# Nanobody design against a dinitrogenase iron-molybdenum cofactor biosynthesis protein

Target, from a Syntrophomonadaceae bacterium (possibly one domain of the protein): MSKIAVCAAGESLNSTVDGRFGRCAYLILWDEDNKSFKSIPNEAAQRAHGSGTSTAQLLVSEGVKSLLVGRIGPKAFEVMNKGGIKVYQAEEGQSVQMVLDACLQGDLEEILKPNN

Starting binder, a 116-residue nanobody (VHH): EVQLQASGGGLVQAGGSLRLSCAASRSFLDFYLTGWYRQAPGKQRELVASIALFGFTKYPDSVKGRFAISRDNAENTVYLQMNSLKPEDTAVYYCNTKSFDGKQFWGQGTQVTVSS

Modelled complex:
């Protein structure tokens, strides 16, 4: 099962990539096998601490294999790496549609270390 | 597997417009990238417009602002609106779609001839 996650400012595919991982308003998950998506509000984003690691554990439990993000901190990146989630660079403010389409075409660069 | 049928070509005077259609035997949402290509005599086939699964479009500079690709998901059809046509747009136009397993499918060409 293969899912792509995007940190987004809103719940629709018309929204934009939102800032730093763990602080985005929504996680948009595209299921490549079922050709469907869902939006999950990122409730951890309201916390003072641990928002990135909580969000990262959610993505692991959802079976996410690829994360599209602008910035990601060391703790969240470690959870991605251990959970087998590859992380790809998406620019803040780009549309979710654009970055998903770029990901599916293999056009995004993989992030190999934290970049916050 | 998909069958693609391109149509709408013809003879038009410079400055005119044409709309090409590419009808598919199944939904274009099953494919990650669909596009229009053209080939003039003695030249290599070149991309002139693409539309990806989530709607992101691309155009080379030679047609940007004059050509527009769109997709009607209910009719399983992709269109190419060609405006401000020039004699150098004369070519056979082909539609193409790419499946998630990497296979490409081509329609038969439709001739576009732009007279001066």
């Amino acid at each position: 099962m293969s899912k792509i996650a995007v940190c987004a400012a809103g719940e629709s595919l018309n929204s934009t990539v939102d800032g730093r991982f763990g602080r985005c308003a929504y996680l948009i998950l595209w299921d490549e096998d079922n050709k469907s998506f869902k939006s999950i509000p990122n409730e951890a984003a309201q916390r003072a601490h641990g928002s990135g690691t909580s969000t990262a554990q959610l993505l692991v439990s959802e079976g996410v294999k690829s994360l599209l993000v602008g910035r990601i901190g060391p703790k969240a990146f470690e959870v991605m790496n251990k959970g087998g989630i590859k992380v790809y660079q998406a620019e803040e403010g780009q549309s979710v549609q654009m970055v998903l389409d770029a990901c599916l075409q293999g056009d995004l660069e993989e992030i190999l270390k934290p970049n916050n | 597997e998909v069958q693609l049928q391109a149509s709408g070509g013809g003879l038009v005077q410079a400055g005119g417009s044409l709309r090409l259609s590419c009808a598919a035997s199944r939904s274009f949402l099953d494919f990650y990238l669909t596009g229009w290509y053209r080939q003039a005599p003695g030249k290599q086939r070149e991309l002139v417009a693409s539309i990806a699964l989530f709607g992101f479009t691309k155009y080379p500079d030679s047609v940007k602002g004059r050509f527009a690709i769109s997709r009607d998901n209910a009719e399983n059809t992709v269109y190419l609106q060609m405006n401000s046509l020039k004699p150098e747009d004369t070519a056979v136009y082909y539609c193409n779609t790419k499946s998630f397993d990497g296979k490409q499918f081509w329609g038969q060409g439709t001739q576009v001839t732009v007279s001066s």

The site on the target comprised the helical residues Gln97, Met98, Leu100, Asp101, Leu104 and Gln105, the strand residues Trp30 and Lys35, and the loop residues Leu13, Glu32 and Asp107. Numbering runs sequentially along each chain and follows no antibody scheme.

All structures and binding outcomes here were computed, not measured. Each trial made one change to the parent sequence, meaning the best design up to that point.

## CDR2 position 54

The first trial was F54V. The starting binder had no reliable modelled pose, so Phe54 had no assignable partners. Predicted binding was weaker, and the change was dropped. The valine variant could not be placed reliably either, leaving no contacts to explain the result.

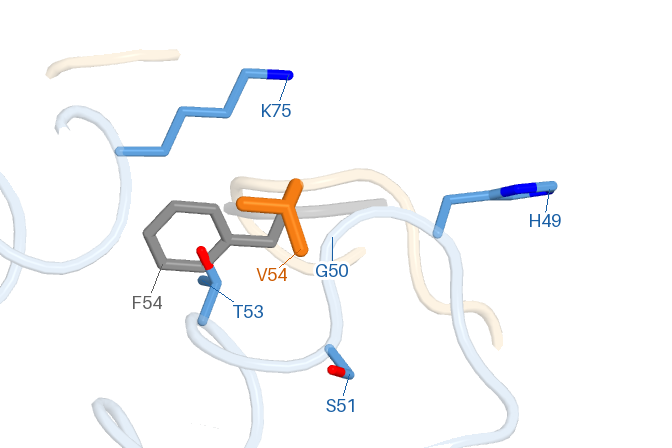
F54V with the old binder laid onto the new pose, showing the old side chain in gray, the new in orange, and target His49, Gly50, Ser51, Thr53 and Lys75 in blue. Only one of the repeated predictions is pictured each time, with dashes for its possible hydrogen bonds; the discussion ignores those that don't recur across predictions.

F54R replaced the same unplaced ring with a long, positively charged side chain. It underperformed in silico, so Phe54 stayed. The pose was again too uncertain to suggest a reason.

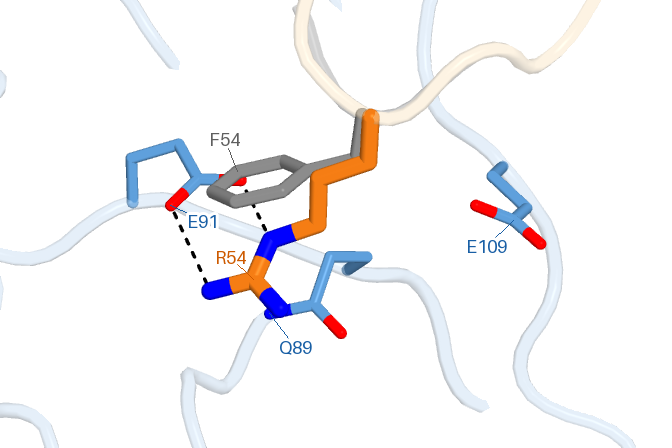
F54R near target Gln89, Glu91 and Glu109, with the old binder laid onto the new pose.

## The CDR1 loop

L29I moved the side-chain branch closer to the backbone at binder Leu29, whose contacts were likewise unknown. Predicted binding was stronger, and L29I entered the parent sequence. The binder now had a credible pose, with Ile29 resting against target Lys35. Isoleucine may suit the hydrocarbon stretch of that lysine or help shape the loop, though there was no dependable earlier pose for comparison.

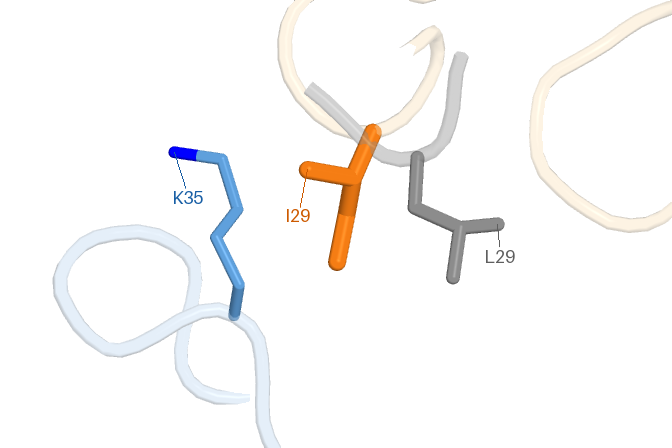
L29I beside target Lys35.

L33I made the same swap at binder Leu33, which only grazed target Gln105. The variant underperformed the parent sequence in silico and was set aside. Ile33 grazed Gln105 too, but in CDR2 the backbone of Phe54 gained a hydrogen bond to target Gln97, while binder Leu53 came away from target Leu104. The cost may therefore have been indirect, through a shift in the neighboring loop.

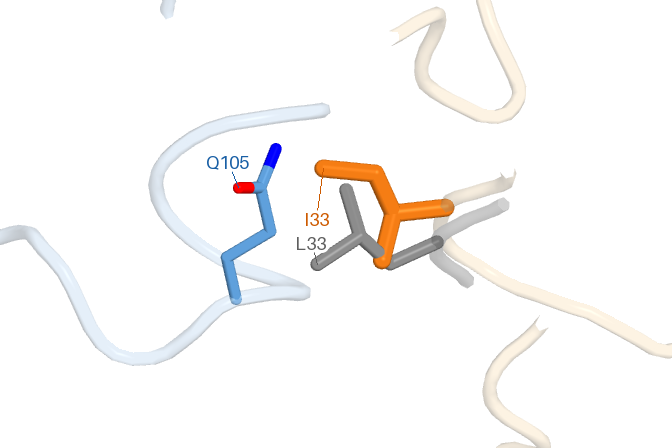
L33I beside target Gln105.

Y32W enlarged the ring of binder Tyr32, which lay against target Leu104 and Gln105. Predicted binding was far weaker, and tyrosine was retained. With tryptophan there was no trustworthy pose, possibly because the indole was too bulky to sit against this part of the helix.

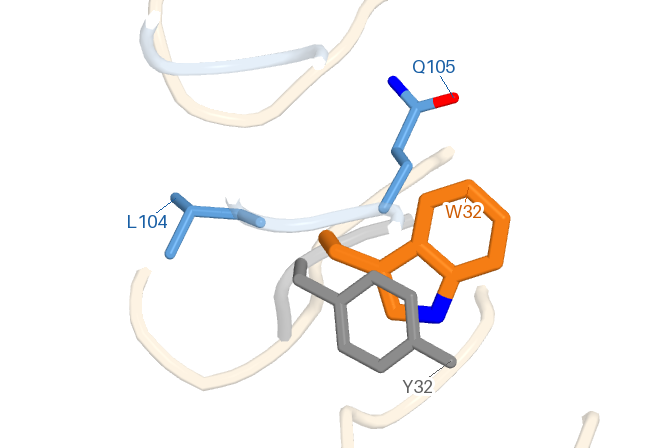
Y32W with target Leu104 and Gln105.

## CDR2 and the target helix

F54T put a small polar residue at binder position 54. In the parent sequence, Phe54 nestled among target Leu13, Trp30, Gln97, Leu100, Asp101 and Leu104, and its backbone hydrogen-bonded to Asp101. The change underperformed badly in silico and was discarded. No reliable pose remained, which suggests that a short, beta-branched side chain could not stand in for the ring on this largely hydrophobic patch.

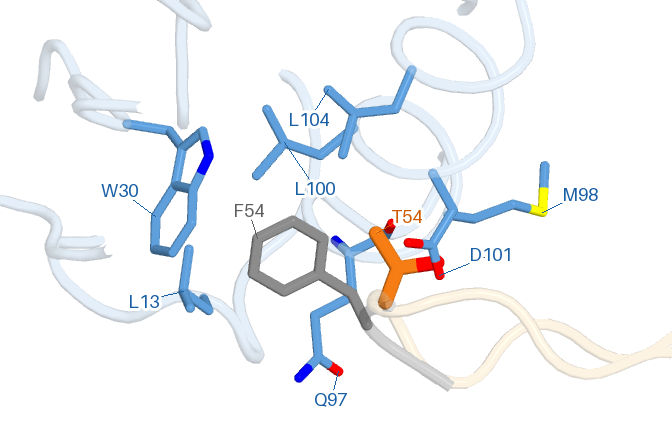
F54T laid onto the earlier design's pose, among target Leu13, Trp30, Gln97, Met98, Leu100, Asp101 and Leu104.

A52G removed the methyl group of binder Ala52, which pressed on target Asp101. Predicted binding became much stronger, and the change was carried forward. Gly52 only brushed target Asp101 and Gln105, while binder Leu33 now settled against Gln105. The methyl had probably acted as a spacer that kept the binder from seating closely on the helix, although glycine's backbone freedom could also have helped.

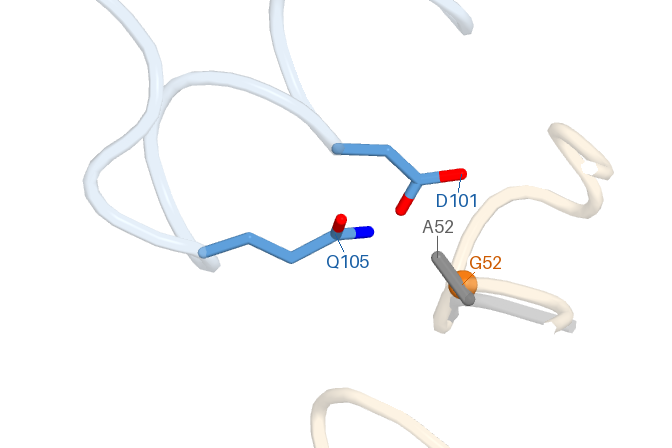
A52G with target Asp101 and Gln105.

G52D then placed a carboxylate where binder Gly52 skimmed target Asp101 and Gln105. This fell far short of the parent sequence in silico, so glycine stayed. The model no longer found a convincing pose. Crowding and charge repulsion from target Asp101 were both plausible causes.

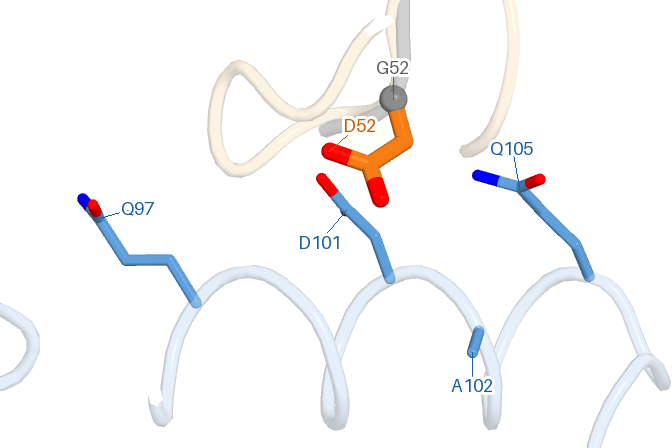
G52D laid onto the earlier design's pose, near target Gln97, Asp101, Ala102 and Gln105.

L53I altered binder Leu53, whose side chain touched target Trp30 and Leu104 and whose backbone bonded to Asp101. Predicted binding was about the same, and the parent sequence kept leucine. Ile53 preserved the backbone hydrogen bond but gave up the packing, so leucine's side-chain contacts seem to have contributed little.

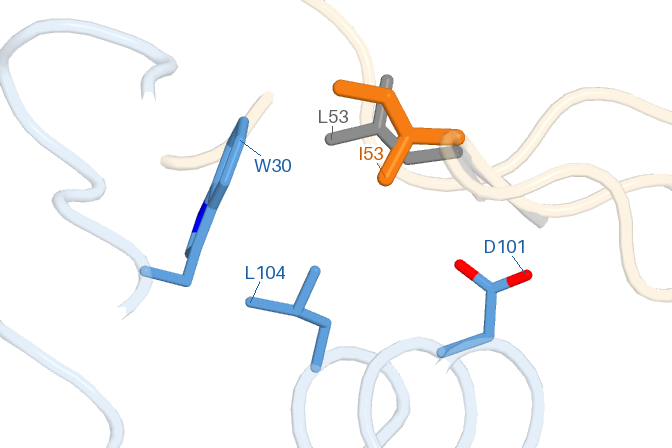
L53I with target Trp30, Asp101 and Leu104.

F56T exchanged a ring for a small hydroxyl-bearing side chain. Binder Phe56 had leaned on target Met98 and Asp101, with a backbone hydrogen bond to the latter. The variant outperformed the parent sequence in silico and replaced it. Thr56 lost Met98, but it kept the packing and backbone bond to Asp101 and added a side-chain hydrogen bond to that residue. A hydroxyl was probably a better neighbor for the carboxylate than a phenyl ring.

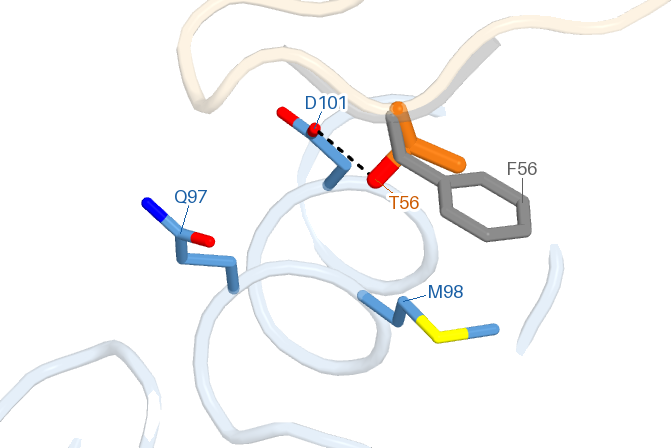
F56T with target Gln97, Met98 and Asp101.

## The patch around target Trp30

F54L substituted an aliphatic side chain for binder Phe54, which by then contacted target Leu13, Trp30, Phe37, Gln97, Leu100, Asp101 and Leu104. Predicted binding was essentially unchanged, and phenylalanine remained. Leu54 touched only target Trp30, Leu100 and Asp101 and kept the backbone bond to Asp101, while binder Thr56 gained a hydrogen bond to target Gln97. Covering that much of the patch was apparently enough, perhaps with help from the new bond.

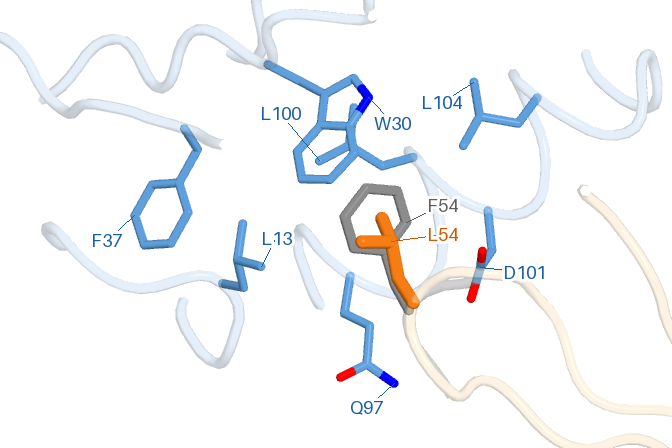
F54L among target Leu13, Trp30, Phe37, Gln97, Leu100, Asp101 and Leu104.

F54V was tried again, now with the binder's ring seated in that same patch. Predicted binding was far weaker, and the change was rejected. Val54 still touched target Trp30, Gln97, Leu100 and Asp101, with backbone bonds to Gln97 and Asp101, so its own contacts hardly explained the gap from leucine.

Elsewhere, binder Leu53 picked up target Lys35, and binder Thr56 bonded to the backbone of target Gln97. However, the binder lost the packing of its Tyr32 on target Leu104 and its Leu33 on target Gln105, as well as the salt bridge from its Lys58 to target Asp107. The shorter valine may have reached the patch only by tilting the binder away from those partners.

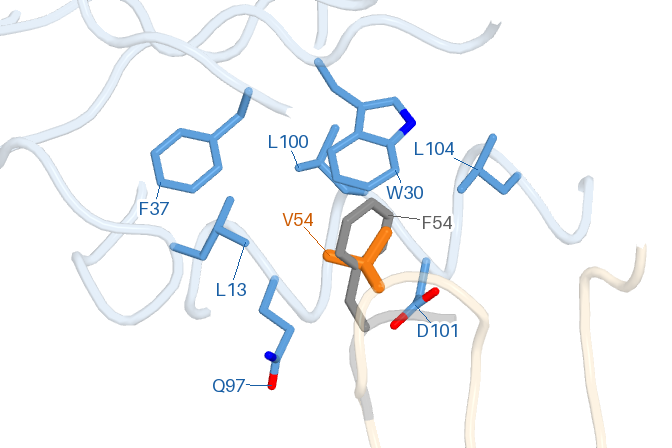
F54V among target Leu13, Trp30, Phe37, Gln97, Leu100, Asp101 and Leu104.

## Positions facing target Gln105

L33I was also repeated, with binder Leu33 now packed against target Gln105. It performed on a par with the parent sequence in silico and was not adopted. Ile33 made the same contact, suggesting that either isomer could serve here. The same swap had been costly before A52G and F56T, so its effect evidently depended on the surrounding sequence.

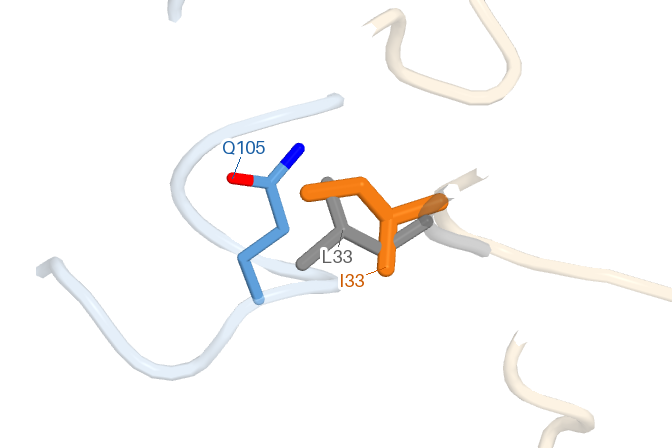
L33I next to target Gln105.

G52W introduced the largest side chain where binder Gly52 lightly touched target Asp101 and Gln105. It underperformed by a wide margin in silico, and glycine was kept. The variant had no dependable pose. Together with the alanine and aspartate results, this pointed to a lack of room at position 52, whatever the charge.

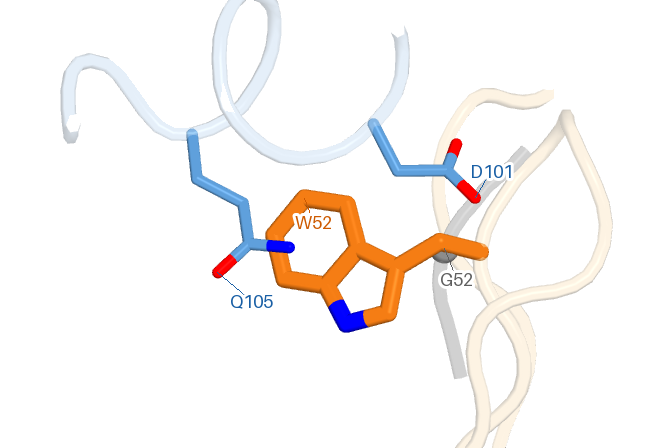
G52W with target Asp101 and Gln105.

## Around target Asp101 and Leu104

F54N put a polar amide in place of binder Phe54, which covered the patch around target Trp30 and Leu104 and bonded through its backbone to Asp101. Predicted binding was much weaker, so the parent sequence stood. The binder adopted a different pose, with Asn54 hydrogen-bonded to the backbone of target Gly83. Without a hydrophobic anchor, the previous site had probably lost much of its appeal.

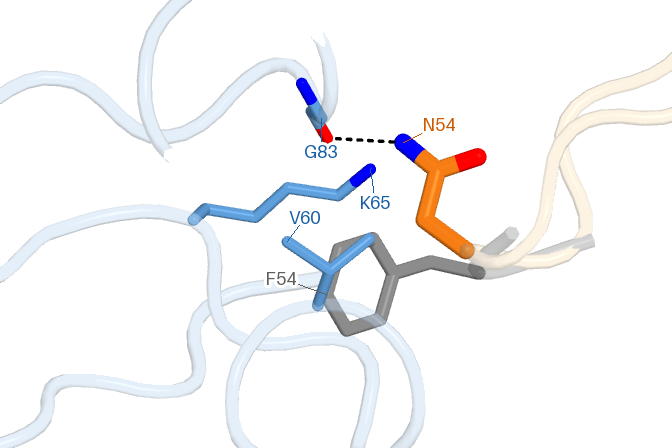
F54N near target Val60, Lys65 and Gly83, with the old binder laid onto the new pose.

G55N added a side chain to binder Gly55, whose contact was a backbone hydrogen bond to target Asp101. The change made no appreciable difference to predicted binding and was not kept. Asn55 formed the same bond and nothing more. Asparagine can often adopt backbone angles favored by glycine, which may explain the tolerance.

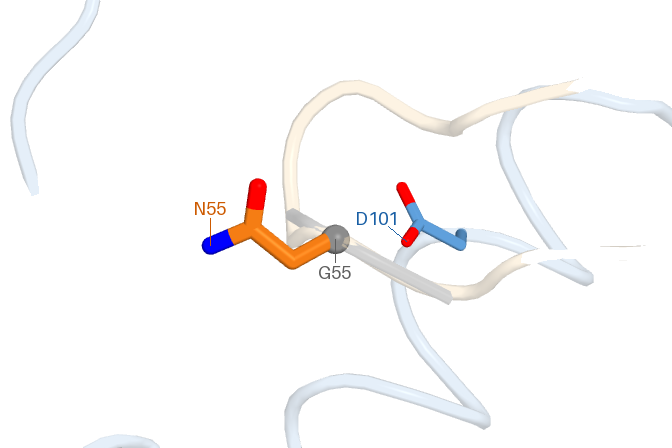
G55N beside target Asp101.

Y32Q replaced binder Tyr32, still lying on target Leu104 and Gln105, with a flexible amide. The variant underperformed in silico, leaving tyrosine in place. Gln32 held on to Leu104 but not Gln105, and in CDR3, binder Phe100 lost its contact with target Lys35. Given the tryptophan result, tyrosine seemed to offer enough flat surface to span the helix residues without crowding them.

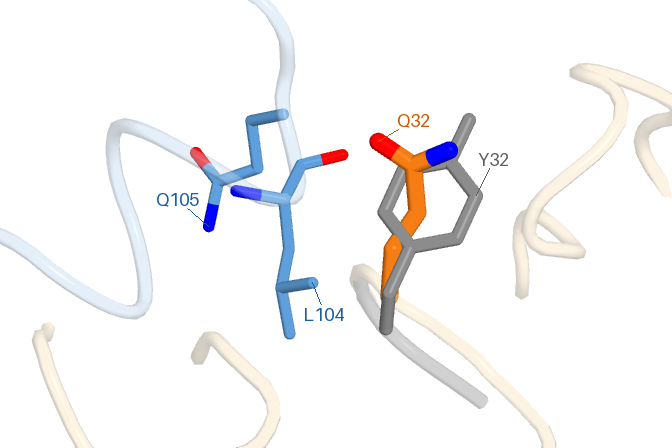
Y32Q with target Leu104 and Gln105.

L53F placed an aromatic ring at binder Leu53, which at this stage touched target Leu104 and made a backbone bond to Asp101. Predicted binding was stronger, and the change joined the parent sequence. Phe53 kept the backbone bond and traded Leu104 for target Trp30 and Lys35. The broader ring probably fitted against the indole and the lysine chain more effectively than either leucine or isoleucine.

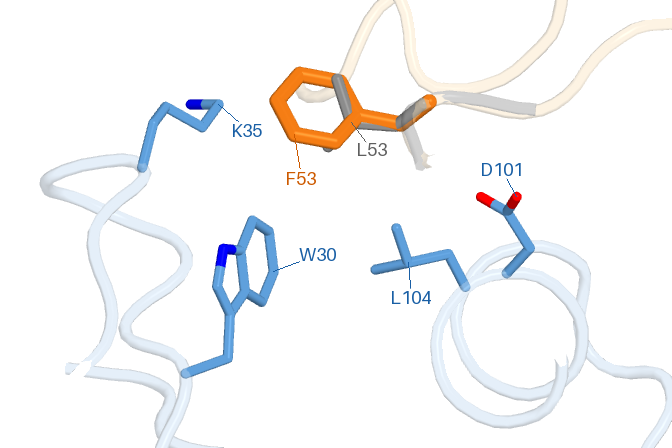
L53F with target Trp30, Lys35, Asp101 and Leu104.

## The whole interface

The best design carried L29I+A52G+L53F+F56T. It far outperformed the starting binder in silico, and its interface was predicted with confidence.

Final sequence: EVQLQASGGGLVQAGGSLRLSCAASRSFIDFYLTGWYRQAPGKQRELVASIGFFGTTKYPDSVKGRFAISRDNAENTVYLQMNSLKPEDTAVYYCNTKSFDGKQFWGQGTQVTVSS

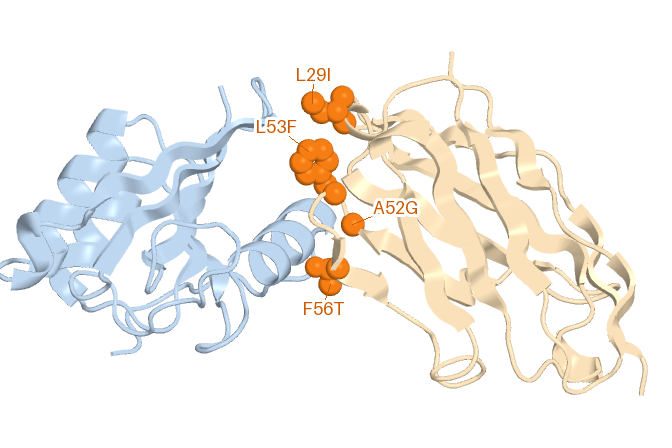
The final complex, with the target in pale blue, the binder in pale orange and the side chains that differ from the start as orange spheres.

The predictions favored a binder whose CDR2 wrapped around target Asp101, with backbone hydrogen bonds from binder positions 53 to 56 and a hydroxyl from Thr56. Glycine was preferred at binder position 52, while position 55 accepted glycine or asparagine. Binder position 54 needed a sizeable hydrophobic side chain, phenylalanine or leucine, against target Trp30 and Leu100. Position 53 did best with phenylalanine against target Trp30 and Lys35.

Around that core, the favored CDR1 placed Ile29 on target Lys35, Tyr32 on target Leu104 and Gln105, and leucine or isoleucine at position 33 on target Gln105. Binder Lys58 hydrogen-bonded to target Gln105 and formed a salt bridge with Asp107, and binder Phe100 lay against target Glu32, Lys35 and Leu104. Neither of those binder positions was varied, so their preferences remained untested.

On the binder, the predictions argued against adding a side chain at position 52, against valine or polar and charged residues at position 54, and against tryptophan or glutamine in place of Tyr32.